Antibody Fv design against a MADF domain-containing protein from Liparis tanakae

Target sequence: MNAIEELLSEEVRRYEHLYNPSMAGYKDAQMASNSWREISSNVVLAVDLCLKMWRKLRDKYVREKKAILLPFVIAFLVGRTCI

Starting Fv, numbered sequentially along each chain: VH: QVQLVQSGAEVKKPGSSVKVSCKASGYTLKGYSIHWVRQAPGQGLEWIGYIITLDNDPEYNQKFKDKATITADESTNTAYMELSSLRSEDTAVYYCARADDALDYWGQGTLVTVSS VL: DIQMTQSPSTLSASVGDRVTITCSASSSVNYLHWYQQKPGKAPKLLIYTVSNLESGVPARFSGSGSGTEFTLTISSLQPDDFATYYCHQSDDDPYTFGQGTKVEVK

All structures here are computed, and each effect comes from comparing predicted interfaces rather than from measurement.

Step 1. Light-chain Y95F, in CDR-L3, makes the modelled interface deteriorate relative to the starting design, which is the first template. Y95 lies against target K52 and hydrogen-bonds to both K52 and D48. With phenylalanine, the complex cannot be placed reliably. Only the hydroxyl has been removed, which suggests that this charged patch needs a polar partner.

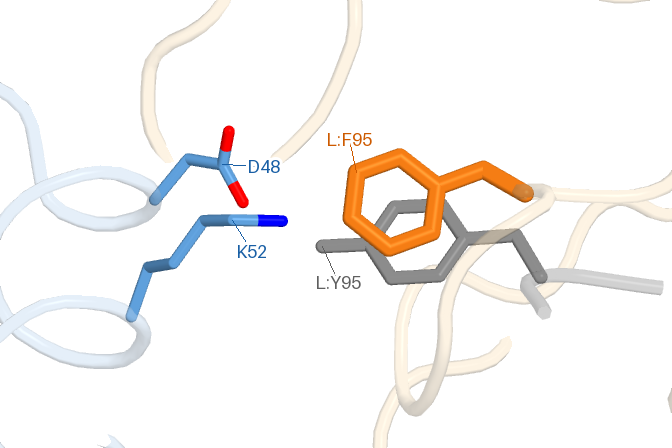
Light-chain Y95F beside target D48 and K52, with the old side chain in gray, the new one in orange and target residues in blue. Each close-up shows one of several predicted models, with close polar atoms joined by dashes; the text counts only contacts that most of the models share.

Step 2. The predicted effect of light-chain Y48E, a framework replacement, is negative. The tyrosine only grazes target R37. Glutamate could in principle pair with that arginine, but no dependable binding arrangement emerges. The faint original contact does little to explain the loss.

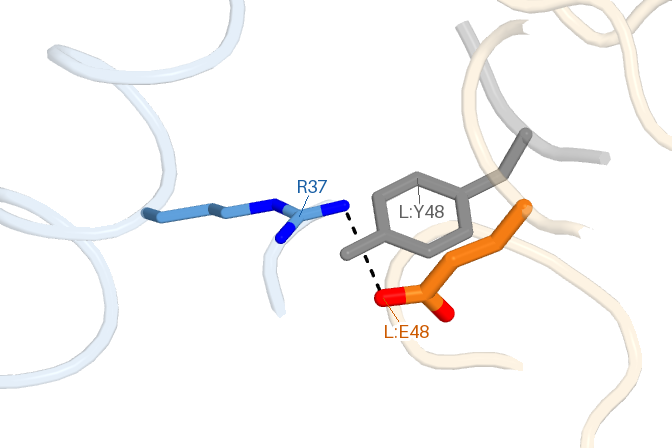
Light-chain Y48E and target R37.

Step 3. Light-chain T49N, in CDR-L2, leaves the modelled interface essentially unchanged. Threonine rests against S33 on a target helix, and asparagine keeps that contact while adding a hydrogen bond to it. The bond may merely stand in for one that serine could make with water. The template keeps T49.

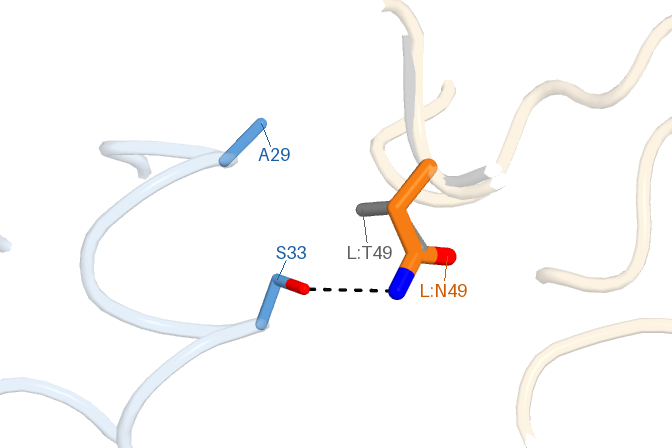
Light-chain T49N near target A29 and S33.

Step 4. With heavy-chain A99F, in CDR-H3, the modelled interface deteriorates. The alanine sits against target D48, which also takes hydrogen bonds from heavy-chain S33 and H35. The phenylalanine variant has no trustworthy docked structure, probably because a ring is too large for the space around this aspartate.

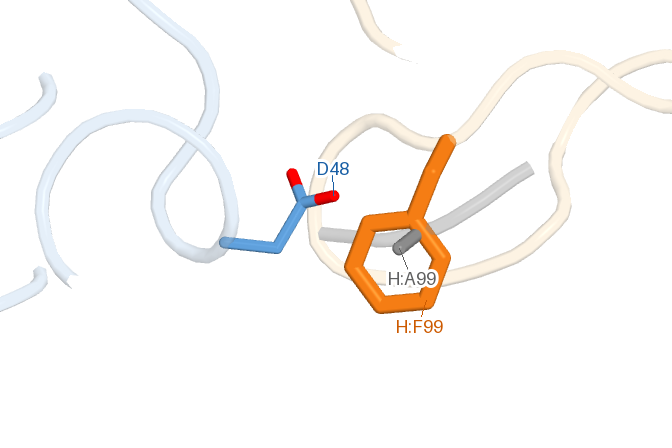
Heavy-chain A99F next to target D48.

Step 5. Heavy-chain G31L, in CDR-H1, has a negative predicted effect. The glycine makes a backbone-to-backbone hydrogen bond with A46 in a target loop, and with leucine the Fv's position on the target becomes uncertain. A side chain here may obstruct the close approach, or disfavor a backbone shape that glycine adopts easily.

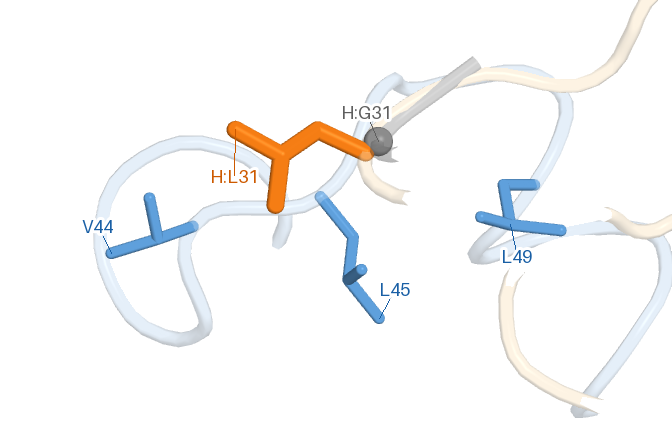
Heavy-chain G31L with target V44, L45 and L49.

Step 6. Light-chain N30I, in CDR-L1, improves the modelled interface. Asparagine hardly reaches target K27 and A29, whereas isoleucine settles against both, plausibly because its hydrocarbon suits the alanine methyl and the nonpolar stem of the lysine. Light-chain Y31 gains contact with target A32 and W36, and light-chain Y48 forms a hydrogen bond to target R37, although light-chain Y95 loses its bond to target K52. This design becomes the template.

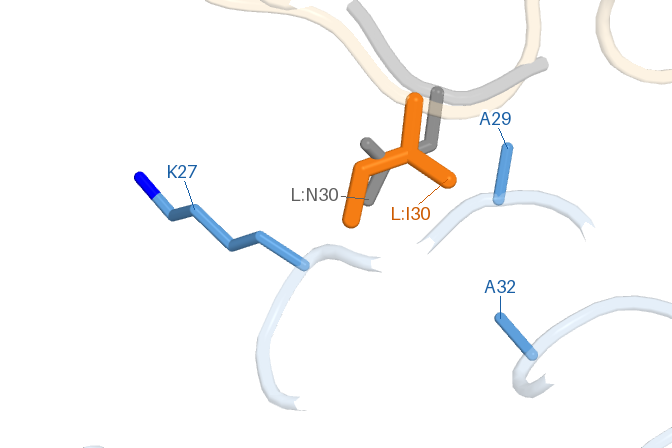
Light-chain N30I among target K27, A29 and A32.

Step 7. For heavy-chain A99N, the predicted effect is strongly negative. Asparagine could in principle donate a hydrogen bond to target D48, which the alanine simply touches, but no credible complex results. Since aromatic and polar replacements both do poorly at this CDR-H3 position, lack of room is the likeliest cause.

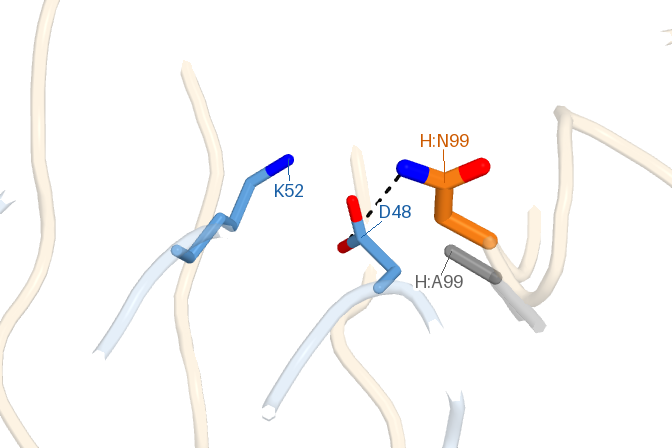
Heavy-chain A99N with target D48 and K52.

Step 8. The modelled interface deteriorates with light-chain Y31M, in CDR-L1. The template's tyrosine spreads over target A32, W36 and L51 and hydrogen-bonds to W36; methionine retains only the L51 contact. Elsewhere, light-chain D93 gains a salt bridge with target K52, and light-chain Y95 bonds to target D48 and K52, but this does not compensate. A broad ring with a polar tip seems to fit this surface better than a flexible chain.

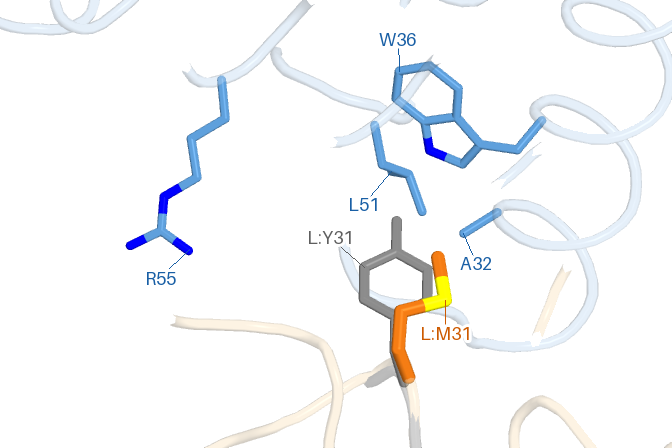
Light-chain Y31M facing target A32, W36, L51 and R55.

Step 9. Heavy-chain D101L, in CDR-H3, gives a negative predicted effect. Aspartate forms a salt bridge with target R37 and touches V47. Leucine gives up the charge pairing and lies against target S33, R37 and V47, while light-chain D93 and Y95 gain the same bonds as in step 8. More contact does not help here, perhaps because a bulky nonpolar group crowds the polar serine and arginine.

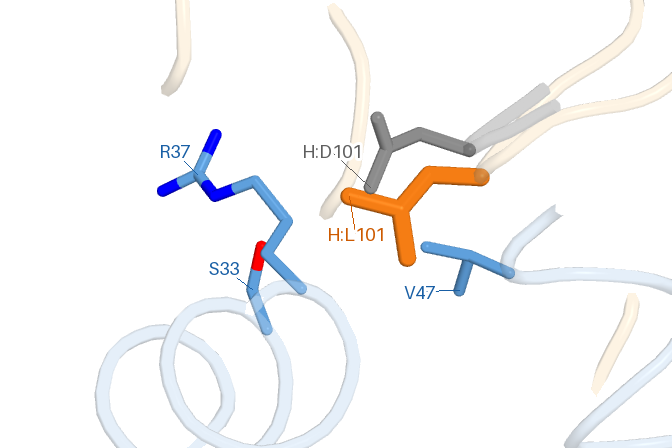
Heavy-chain D101L against target S33, R37 and V47.

Step 10. Heavy-chain D101S improves the modelled interface. Serine also gives up the salt bridge with target R37, and it only brushes V47. Light-chain D93 again pairs with target K52, and light-chain Y95 bonds to target D48 and K52. Those gains also accompany leucine, so they cannot be the whole explanation. The salt bridge appears dispensable, and a small polar residue may let the surfaces settle together more easily. S101 enters the template.

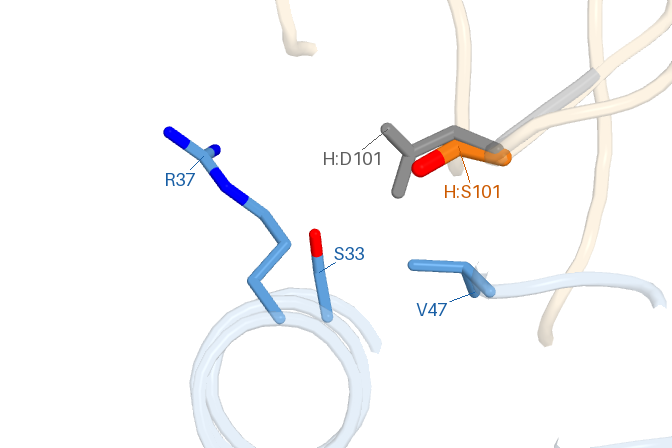
Heavy-chain D101S with target S33, R37 and V47.

Step 11. Light-chain D91K, in CDR-L3, causes the modelled interface to deteriorate sharply. The backbone hydrogen bond from this position to target R55 survives, but the one from neighboring light-chain S90 disappears. Heavy-chain E59 also stops resting against target K56, and light-chain Y31 loses target A32. Placing a positive charge near R55, on a helix that also carries K52 and K56, probably causes repulsion that shifts the Fv.

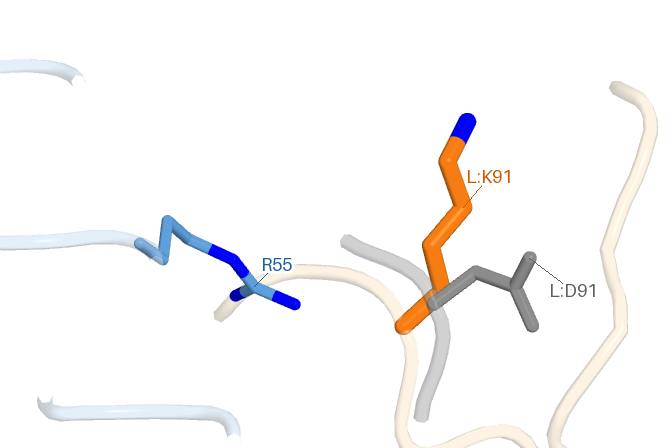
Light-chain D91K beside target R55.

Step 12. The predicted effect of light-chain Y95E is positive. The tyrosine's hydrogen bonds to target D48 and K52, and its ring contact with K52, give way to a salt bridge with that lysine. Heavy-chain Y50 also gains contact with target K56. Glutamate does come close to the like-charged target D48, but pairing with K52 seems to outweigh that cost. E95 is carried into the template.

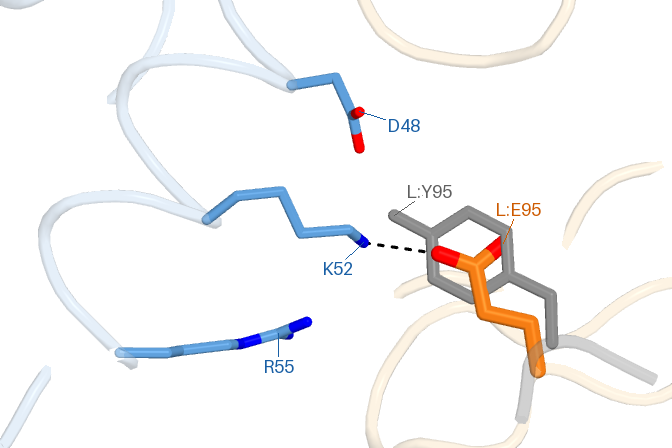
Light-chain Y95E near target D48, K52 and R55.

Step 13. Under light-chain I30Y, the modelled interface deteriorates markedly. Tyrosine still touches target K27 and adds a hydrogen bond to its backbone, but it loses the isoleucine's contact with A29. Light-chain Y31 also comes away from target A32 and W36, and light-chain T49 from target A29. The larger ring probably holds CDR-L1 off a surface that isoleucine fits snugly.

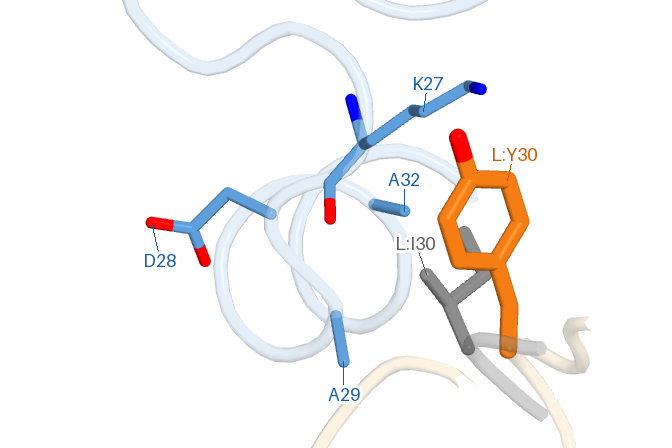
Light-chain I30Y with target K27, D28, A29 and A32.

Step 14. Light-chain E95L has a large negative predicted effect. Leucine removes the like-charge pairing with target D48, but it also removes the salt bridge and scarcely meets target K52. Heavy-chain Y50 loses its contact with target K56 as well. Taken with phenylalanine in step 1, this suggests that position 95 needs a polar group able to engage K52.

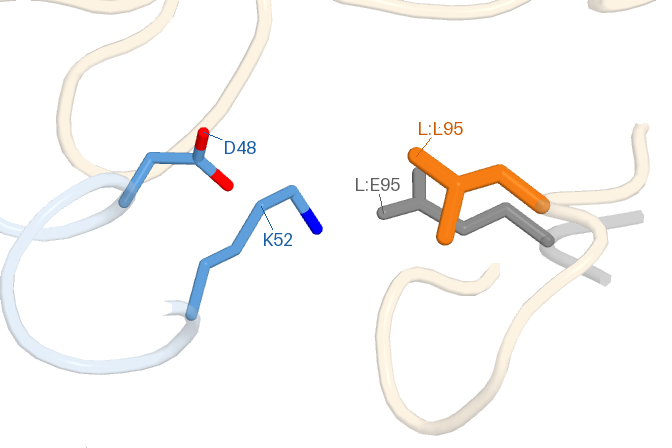
Light-chain E95L beside target D48 and K52.

Step 15. With heavy-chain E59Y, in CDR-H2, the predicted effect is roughly neutral. Glutamate lies along target K56 and forms a salt bridge with it, while tyrosine makes no consistent target contact, and heavy-chain Y50 loses K56 too. The contacts do not show why this costs so little, although heavy-chain D57 may be a sufficient partner for the lysine. E59 stays in the template.

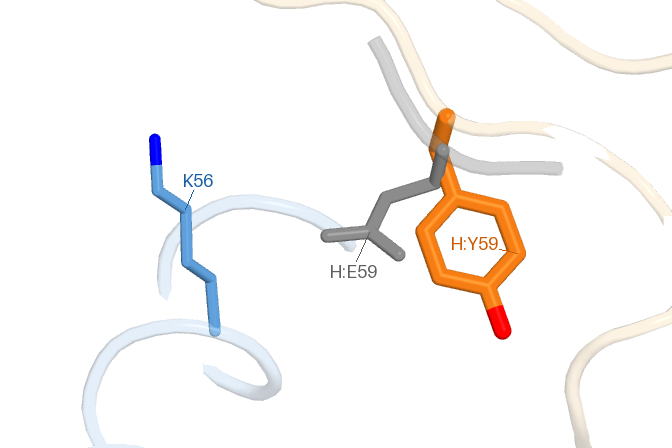
Heavy-chain E59Y and target K56.

Step 16. Heavy-chain D100E, in CDR-H3, makes little difference to the modelled interface. Aspartate hydrogen-bonds to the backbone of target V47, and its own backbone bonds to that of target D48. Glutamate makes backbone-to-backbone bonds with both and touches target A46. Because the main chain does much of the work, the extra side-chain length probably matters little. The template retains D100.

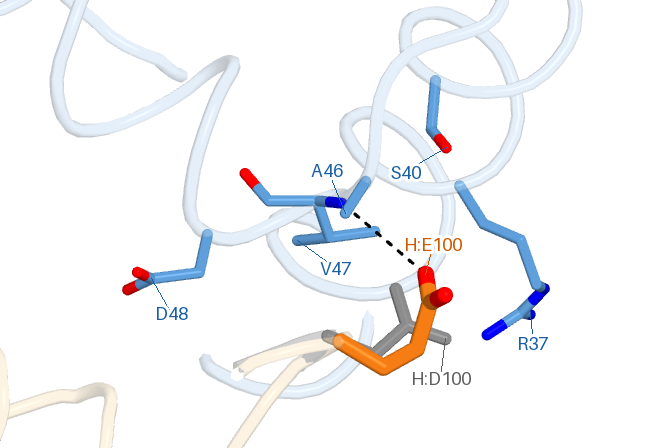
Heavy-chain D100E with target R37, S40, A46, V47 and D48.

Step 17. The predicted effect of heavy-chain Y32L, in CDR-H1, is strongly negative. The tyrosine rests on target A46, whereas leucine makes only glancing contact with A46 and L49. A flat ring seems to cover this part of the target loop better than a shorter, branched side chain. It may also support the backbone bond from adjacent heavy-chain G31.

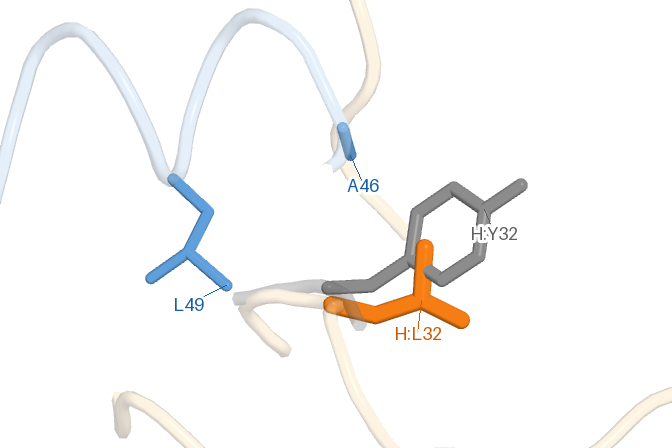
Heavy-chain Y32L near target A46 and L49.

Step 18. Heavy-chain S33T, in CDR-H1, improves the modelled interface. Threonine preserves the serine's hydrogen bond to target D48 and adds close contact with D48 and L49. Its extra methyl group probably fills a small gap beside the leucine while the hydroxyl continues to serve the aspartate. This replacement joins the template.

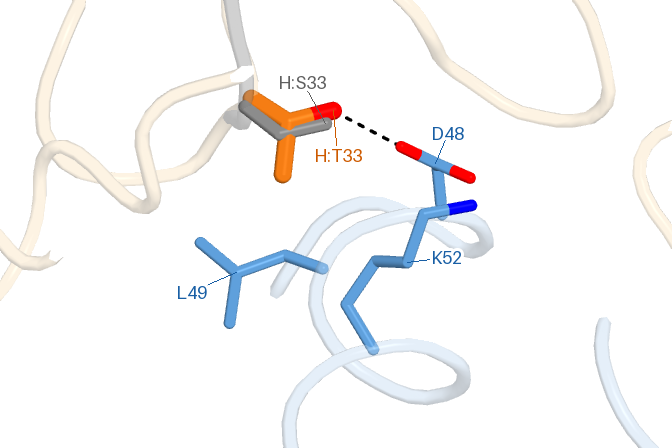
Heavy-chain S33T among target D48, L49 and K52.

The best design combines light-chain N30I and Y95E with heavy-chain S33T and D101S. Its modelled interface is greatly improved over the start and is predicted with confidence.

Final sequence: VH: QVQLVQSGAEVKKPGSSVKVSCKASGYTLKGYTIHWVRQAPGQGLEWIGYIITLDNDPEYNQKFKDKATITADESTNTAYMELSSLRSEDTAVYYCARADSALDYWGQGTLVTVSS VL: DIQMTQSPSTLSASVGDRVTITCSASSSVIYLHWYQQKPGKAPKLLIYTVSNLESGVPARFSGSGSGTEFTLTISSLQPDDFATYYCHQSDDDPETFGQGTKVEVK

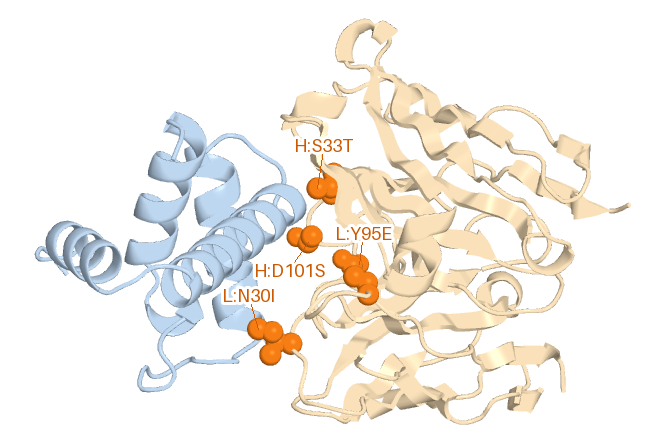
The whole final complex, with the target in pale blue, the Fv in pale orange and side chains that differ from the start as orange spheres.

The predictions favor a close fit around target A46 to L49. Heavy-chain G31 and D100 supply backbone hydrogen bonds, and heavy-chain Y32 covers A46 with its ring. Target D48 takes hydrogen bonds from heavy-chain T33 and H35, with a small alanine alongside at heavy-chain 99.

Along target K52, R55 and K56, the models favor acidic and polar partners. Glutamate at light-chain 95 does best with K52, and light-chain S90 and D91 hold R55 through their backbones. Heavy-chain D57 and E59 pair with K56, although E59 appears replaceable. The surface formed by target K27, A29, A32, W36 and L51 is best served by a compact hydrophobic residue at light-chain 30 and tyrosine at light-chain 31. Near target R37, the preference is for tyrosine at light-chain 48 and a small polar residue at heavy-chain 101.

The predictions disfavor added bulk at heavy-chain 31 and 99, leucine at heavy-chain 101, and a large ring at light-chain 30. They also argue against removing the rings at heavy-chain 32 and light-chain 31, putting a positive charge at light-chain 91, or facing target K52 with a purely nonpolar residue at light-chain 95.